# Reshaping a minibinder against a YfbM family protein

The surface that this binder covered, on a YfbM family protein from Paenibacillus, was built mostly from loops, with methionine and aromatic side chains alongside several acidic ones.

Target sequence: MGMIGQYVAMPNEFIVKLAEGSLLLNDVDLQKYEELDIDKSWEGIHFWLTEELNDGEPPQGYVVPLRDEQYLDFGSFGAFYLFVEQVKEAAVYLEGVTEDELKERYDFQTMVEEQIYPLVEGDEQQEFYDYLKVNLDEIGRFYAKSVAEGKGIVFYIF

Starting 72-residue minibinder: NSDDYELKERIAYDKETGEPVKVPFGIFPSGDDGYVEFLVFVKNKIYKPRGIFKKSDIDKILEEVKKKFGLQ

Co-folded model of the target and the binder:
């Protein structure tokens, strides 16, 4: 039991309807759509890429979407949507970024000081990096597939 | 994977409009026994009160959050 981040990919026209309010996320049968669970890695990845707790500069800020202007009333913590073109911007970024660049921007000390979830006493710097990196790679694959299928995404914490 | 977190919610009211505002939050063990960290969702944003707090002080900390976001 933790705060789990989950992506669901759906046709972009549904994302448009969610954004317009003509479709409510609570009325969508999410089981029909492909999903990705990134466990507790969402705050770590978002901070790693954007150095922010919310929003963040695109395209990095689209990797774990926590954008207040793309918010939906859903579940315990709400949900955040991205249009397929925003998913594509993040997918292109993730395809192009090197592990050397990712290692250089990774700042474990600052994450500890910022109390980044789910860091606990005793976590090691390399172990936390590997944990984030495995999930980041899964996001990259999920986004690439979603773009290829003309899908936007919805992200939520549950 | 931590299984120790608790999901909670309070209802607050916008000071200017009087409308109800949900304030969902998660708490999880940190530091010594009986101490927690927060993640709060308020007005479409994640807000994290900085520090480690006694679990018995949850409502006191939430009052500070409400003041920060114009809630009562």

At the outset, the binder's Tyr5, Phe28, Leu39 and Phe41 covered a patch that included the target's Met3, Trp42, Phe77 and Tyr117, while the binder's Lys45, Lys48 and Arg50 paired with acidic residues. Each variant carried replacements in the binder and was compared with its parent, the best design up to that point. All structures and binding effects here were computed, and none was measured in an experiment.

1. Pro24Ser made predicted binding much stronger. Proline, in the second strand, had rested against the target's Phe77; serine kept that contact and hydrogen-bonded to the backbone of target Ser76. The binder's Lys22 also reached the backbone of target Gly75, although its Lys45 lost a salt bridge. Serine probably suited both the strand and the neighbouring target loop better, and this variant became the parent.

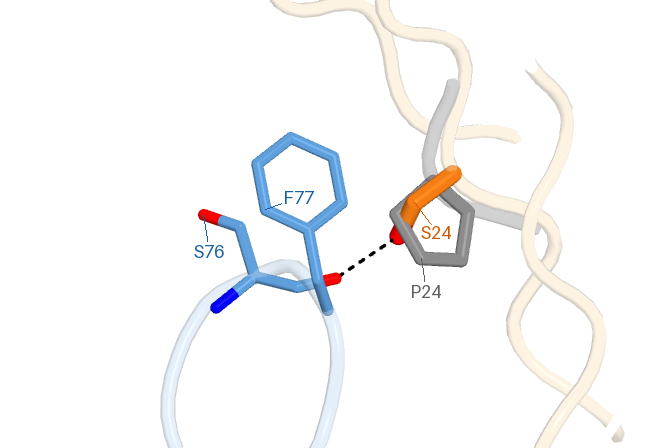
Pro24Ser, with the old side chain in gray, the new one in orange, and the target's Ser76 and Phe77 in blue. The close-ups each come from a single predicted structure, whose polar contacts are dashed; a bond that most other predictions lack is treated as absent in the text.

2. With Tyr5Asn, Lys43Met and Gly51Leu, predicted affinity fell sharply. In the parent, the tyrosine had covered the target's Gly2, Met3 and Phe77, the lysine had touched target Tyr71, and the glycine's backbone had bonded to target Gln115. The variant could not be placed reliably on the target, so the cause remained open.

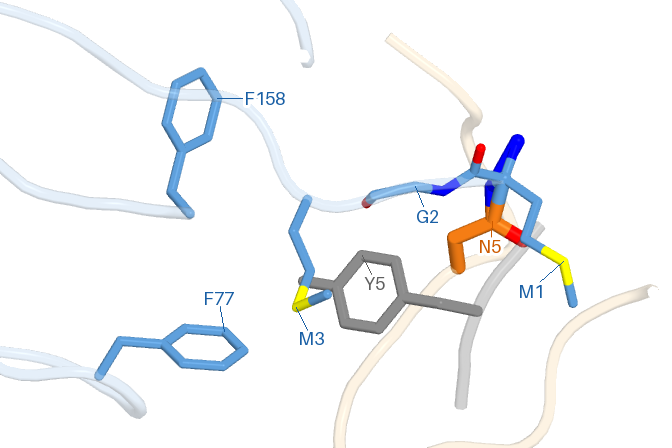
Tyr5Asn, shown with the target's Gly2, Met3 and Phe77.

3. Leu39Gln was predicted to be very harmful. This third-strand leucine had nestled among the target's Met3, Trp42 and Tyr117. Glutamine kept the methionine contact and hydrogen-bonded to target Glu43, but left both rings. In this parent, the polar bond apparently could not repay the lost hydrophobic contact.

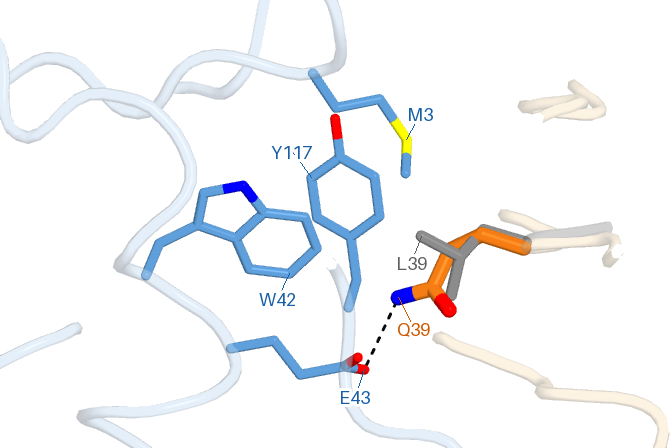
Leu39Gln among the target's Met3, Trp42, Glu43 and Tyr117.

4. Glu37Asp and Lys67Glu together weakened predicted binding. The shorter aspartate, in the third strand, lost glutamate's hydrogen bond to target Gln115, and the binder's Gly51 also let go of that residue. Binder position 67, in the helix, had no lasting contact either way. Loosening around the target's glutamine was a plausible cause, though neither replacement was tested alone.

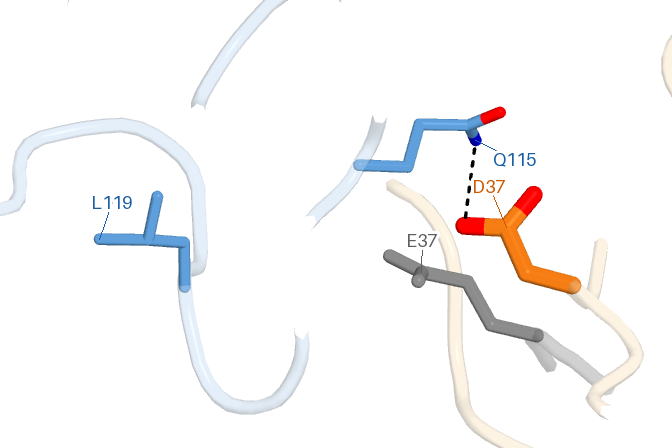
Glu37Asp with the target's Gln115 and Leu119.

5. After Glu37Pro, Lys45Arg and Ile46Leu, predicted binding was far weaker. Arginine formed salt bridges with the target's Asp55 and Asp68, and leucine still touched target Trp42, but proline gave up the bond to target Gln115. Lacking a backbone NH, proline may also have disturbed its strand.

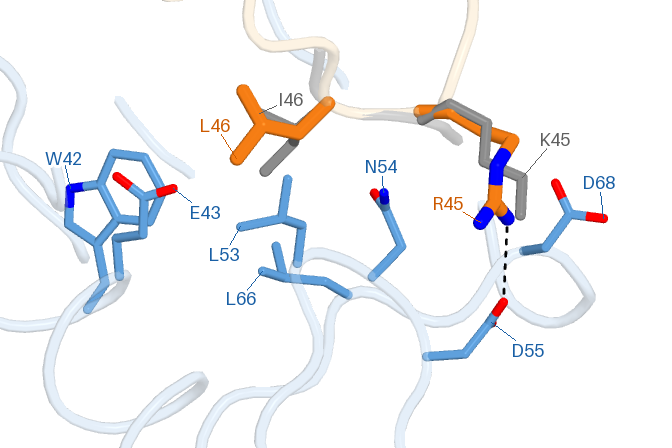
Ile46Leu and Lys45Arg near the target's Trp42, Asn54, Asp55 and Asp68.

6. Asn1Gln, Ile27Tyr and Ile46Leu lowered predicted affinity steeply. The first two positions had little or no contact with the target. In the fourth strand, leucine preserved the backbone bond to target Asn54 but lost isoleucine's contacts with the target's Trp42 and Leu66. Side-chain branching may have mattered here, although Ile46Leu was never isolated.

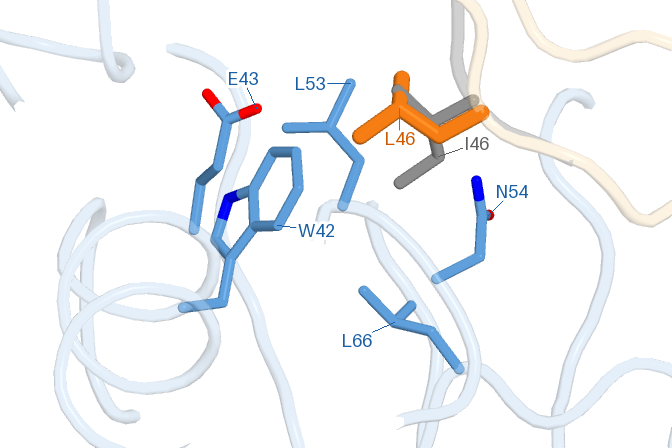
Ile46Leu with the target's Trp42, Asn54 and Leu66.

7. The combination of Phe28Glu, Asn44Thr and Gly51Gln was predicted to be severely harmful. Phenylalanine had leaned on target Tyr117, asparagine had met the target's Asp68 and Tyr71, and glycine had bonded to target Gln115. No trustworthy arrangement of the complex emerged, so there were no new contacts to explain the result.

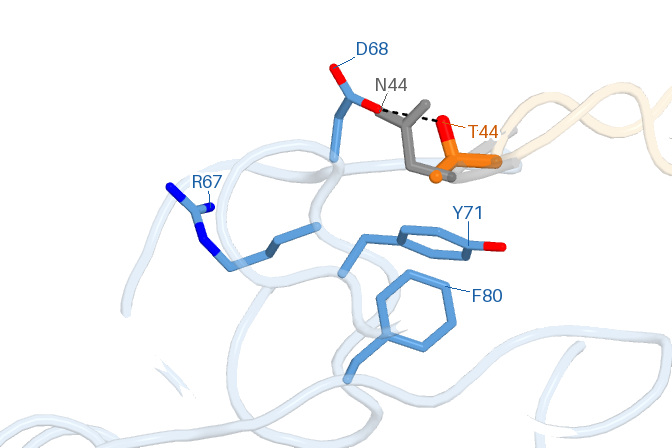
Asn44Thr, shown with the target's Asp68, Tyr71 and Phe80.

8. Tyr5Phe, Lys22His and Arg50His gave weaker predicted binding. Phenylalanine retained tyrosine's partners and added target Met1. However, the binder's His22 lost the bond to target Gly75, and its His50 hydrogen-bonded to target Glu114 where arginine had made a salt bridge. Histidine, shorter and mostly neutral, may have been a poor substitute at these sites.

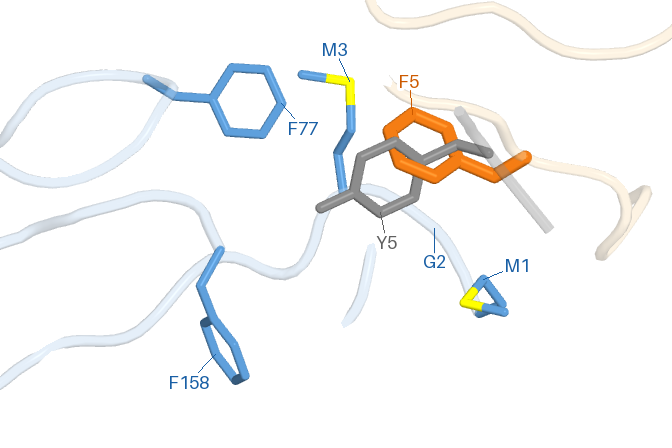
Tyr5Phe beside the target's Met1, Gly2, Met3 and Phe77.

9. With Gly26Ala, Leu39Gln and Lys67Glu, predicted affinity rose. Alanine, in the second strand, settled against target Met3, glutamine bonded to target Glu43, and the glutamate made no stable contact. The binder's Asp4 also gained bonds to the target's Lys40 and Tyr117. Since Leu39Gln alone had fared badly, context mattered: perhaps alanine supplied hydrophobic contact that glutamine gave up. All three were carried forward.

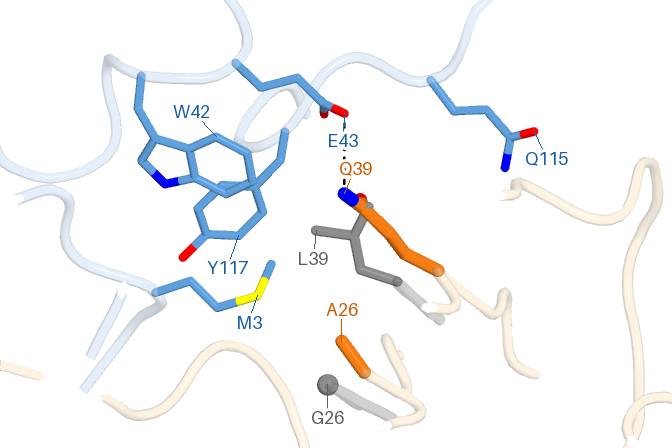
Leu39Gln and Gly26Ala with the target's Met3, Trp42, Glu43 and Tyr117.

10. Ser2Tyr plus Gly31Ser was predicted to be harmful. Both loop residues found partners, tyrosine in the target's Lys40 and Val120, and serine in its Glu121. Yet the binder's N-terminus rearranged, losing Ser2's backbone bond to target Met1 and Asp4's bonds to the target's Lys40 and Tyr117. Those losses seemingly outweighed the gains.

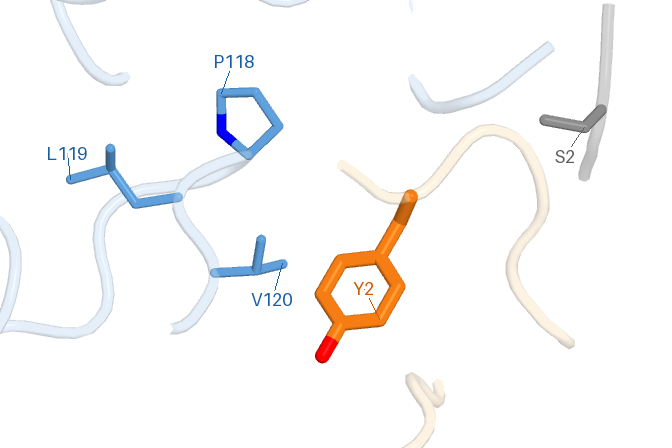
Ser2Tyr near the target's Pro118, Leu119 and Val120, with the old binder overlaid on the new pose.

11. Asn44Pro weakened predicted binding. Proline still lay against the target's Asp68, Tyr71 and Phe80, but could not reproduce asparagine's hydrogen bond to the aspartate. The binder's Asp3 and Asp4 lost bonds too, suggesting that a stiffer loop altered the fit more widely.

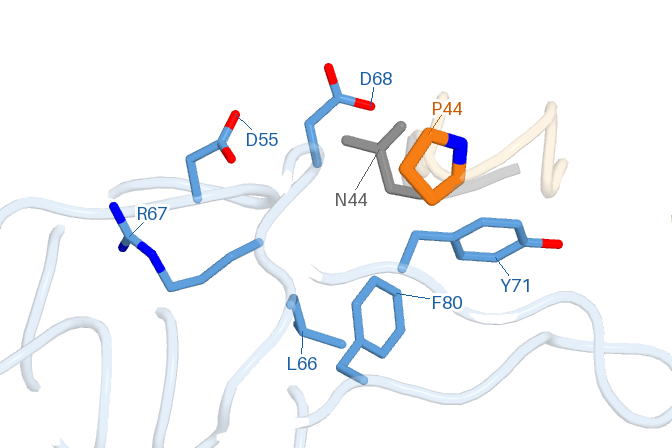
Asn44Pro beside the target's Asp68, Tyr71 and Phe80.

12. When Asp4Trp and Tyr5Leu were combined, predicted affinity fell. Aspartate had tied the N-terminal loop to the target's Met1, Lys40 and Tyr117, whereas tryptophan found no lasting partner. Leucine touched target Gly2 but lost tyrosine's reach to the target's Met3 and Phe77. Either loss could have contributed.

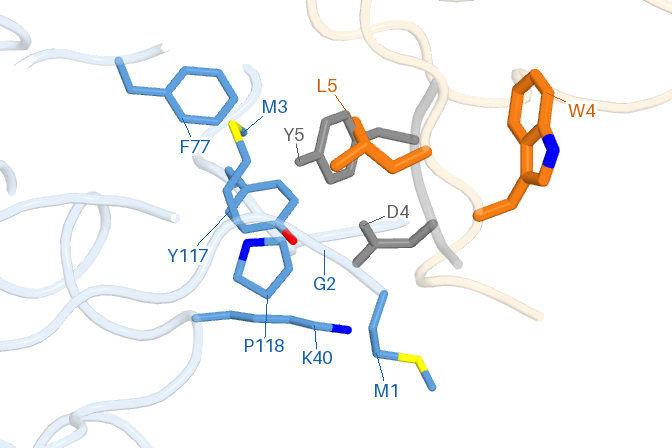
Asp4Trp and Tyr5Leu with the target's Met3, Lys40, Phe77 and Tyr117.

13. Glu37Asp with Asn44Gly was predicted to be helpful. This time, unlike in variant 4, aspartate kept the hydrogen bond to target Gln115. Glycine gave up the bond to target Asp68 and only grazed the surface, while the binder's Lys45 moved against that aspartate. The contacts did not clearly explain the gain, though glycine may have eased the turn between strands. Both replacements entered the parent.

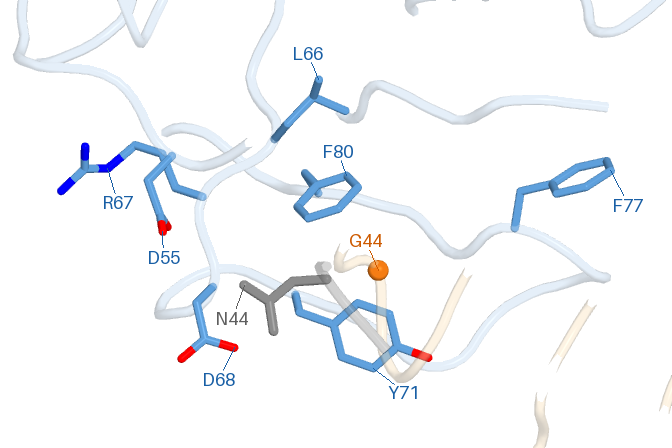
Asn44Gly near the target's Asp68, Tyr71, Phe77 and Phe80.

14. Asp3Ser, Asp37Asn and Phe41Leu lowered predicted affinity. The first two replacements removed hydrogen bonds to the target's Met1 and Gln115, respectively. In the third strand, phenylalanine had spanned the target's Met3, Trp42 and Phe77, and the smaller leucine reached only the last. The cost may have been shared among all three.

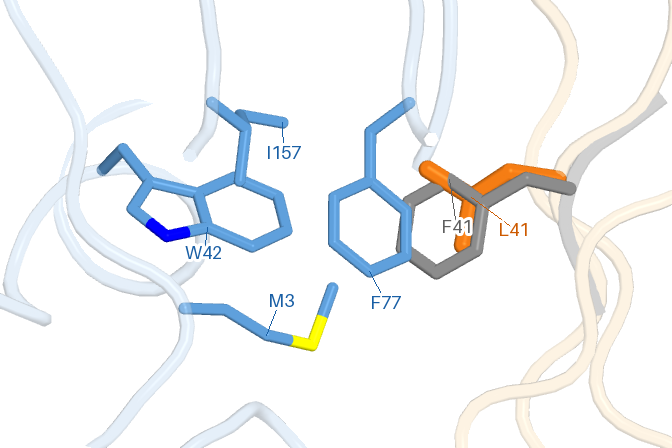
Phe41Leu among the target's Met3, Trp42, Phe77 and Ile157.

15. With Tyr5Lys and Glu9Thr, predicted binding was weaker. Lysine held on to target Met3 but not to the target's Gly2 or Phe77, and threonine, in the first strand, lost glutamate's bond to target Ser76. The binder's Asp4 also lost partners. A flexible, charged chain probably covered this patch less well than a ring.

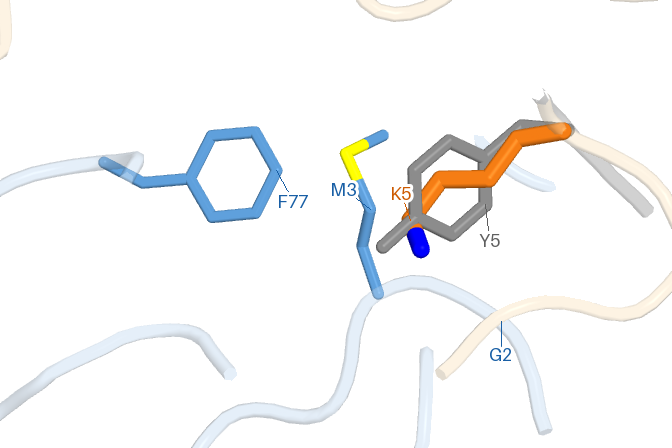
Tyr5Lys with the target's Gly2, Met3 and Phe77.

16. Ala26Leu and Ile46Tyr were together predicted to be very harmful. Each kept its contacts and added one, leucine with target Phe77 and tyrosine with target Glu43, but the binder's Asp4 came away from the target's Lys40 and Tyr117. The extra bulk may have shifted how the binder sat.

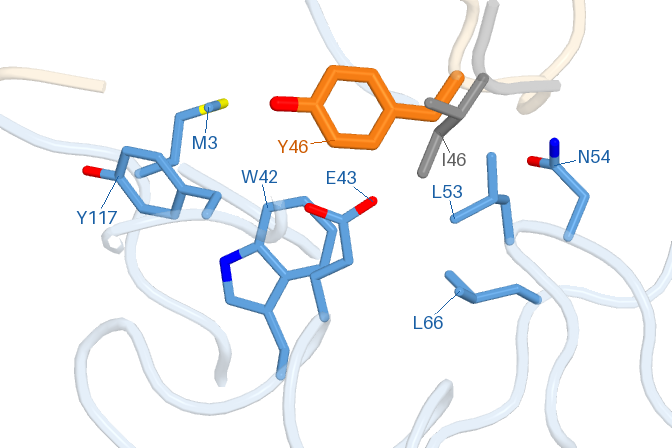
Ile46Tyr near the target's Trp42, Glu43 and Asn54.

17. Lys43Arg was predicted to be harmless, leaving the design about level with its parent. Both long, positive side chains lay against target Tyr71, which probably accounted for the similarity. The parent kept its lysine.

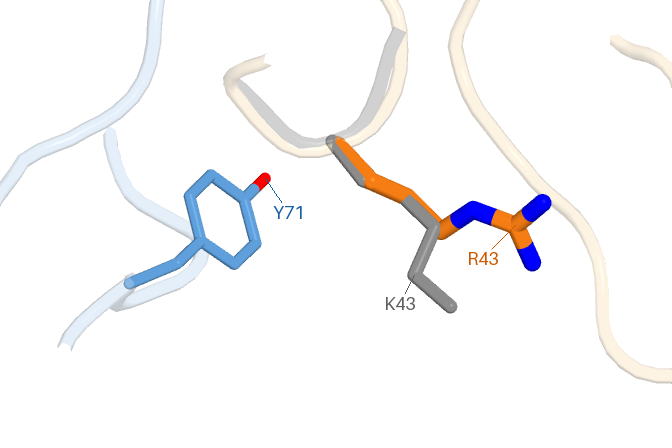
Lys43Arg beside the target's Tyr71.

The best design was variant 13, carrying Pro24Ser, Gly26Ala, Glu37Asp, Leu39Gln, Asn44Gly and Lys67Glu. Its predicted binding was much stronger than that of the starting design, and its interface was modelled with confidence.

Final sequence: NSDDYELKERIAYDKETGEPVKVSFAIFPSGDDGYVDFQVFVKGKIYKPRGIFKKSDIDKILEEVKEKFGLQ

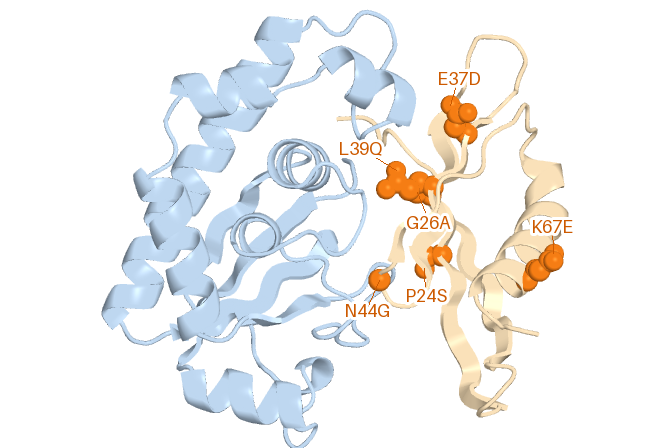
The whole final complex, with the target in pale blue, the binder in pale orange and side chains that differ from the start as orange spheres.

Overall, the predictions favored a binder that covered the target's Met3, Trp42, Phe77 and Tyr117 with aromatic rings at positions 5, 28 and 41, isoleucine at 46 and a small alanine at 26. Glutamine at binder position 39, facing target Glu43, was favored only alongside other replacements. Around that core, they favored polar links from binder to target: Asp4 to Lys40 and Tyr117, Lys22 and Ser24 to the backbone of Gly75 and Ser76, an acid at 37 to Gln115, and positive residues at 45, 48 and 50 to Asp55, Glu43 and Glu114.

They disfavored proline at binder positions 24 and 44, where serine and glycine served in the best design. Less certainly, because the replacements came in groups, they also disfavored proline at 37, removing the aromatic rings, adding bulk at 26 and 46, and dislodging the binder's Asp4.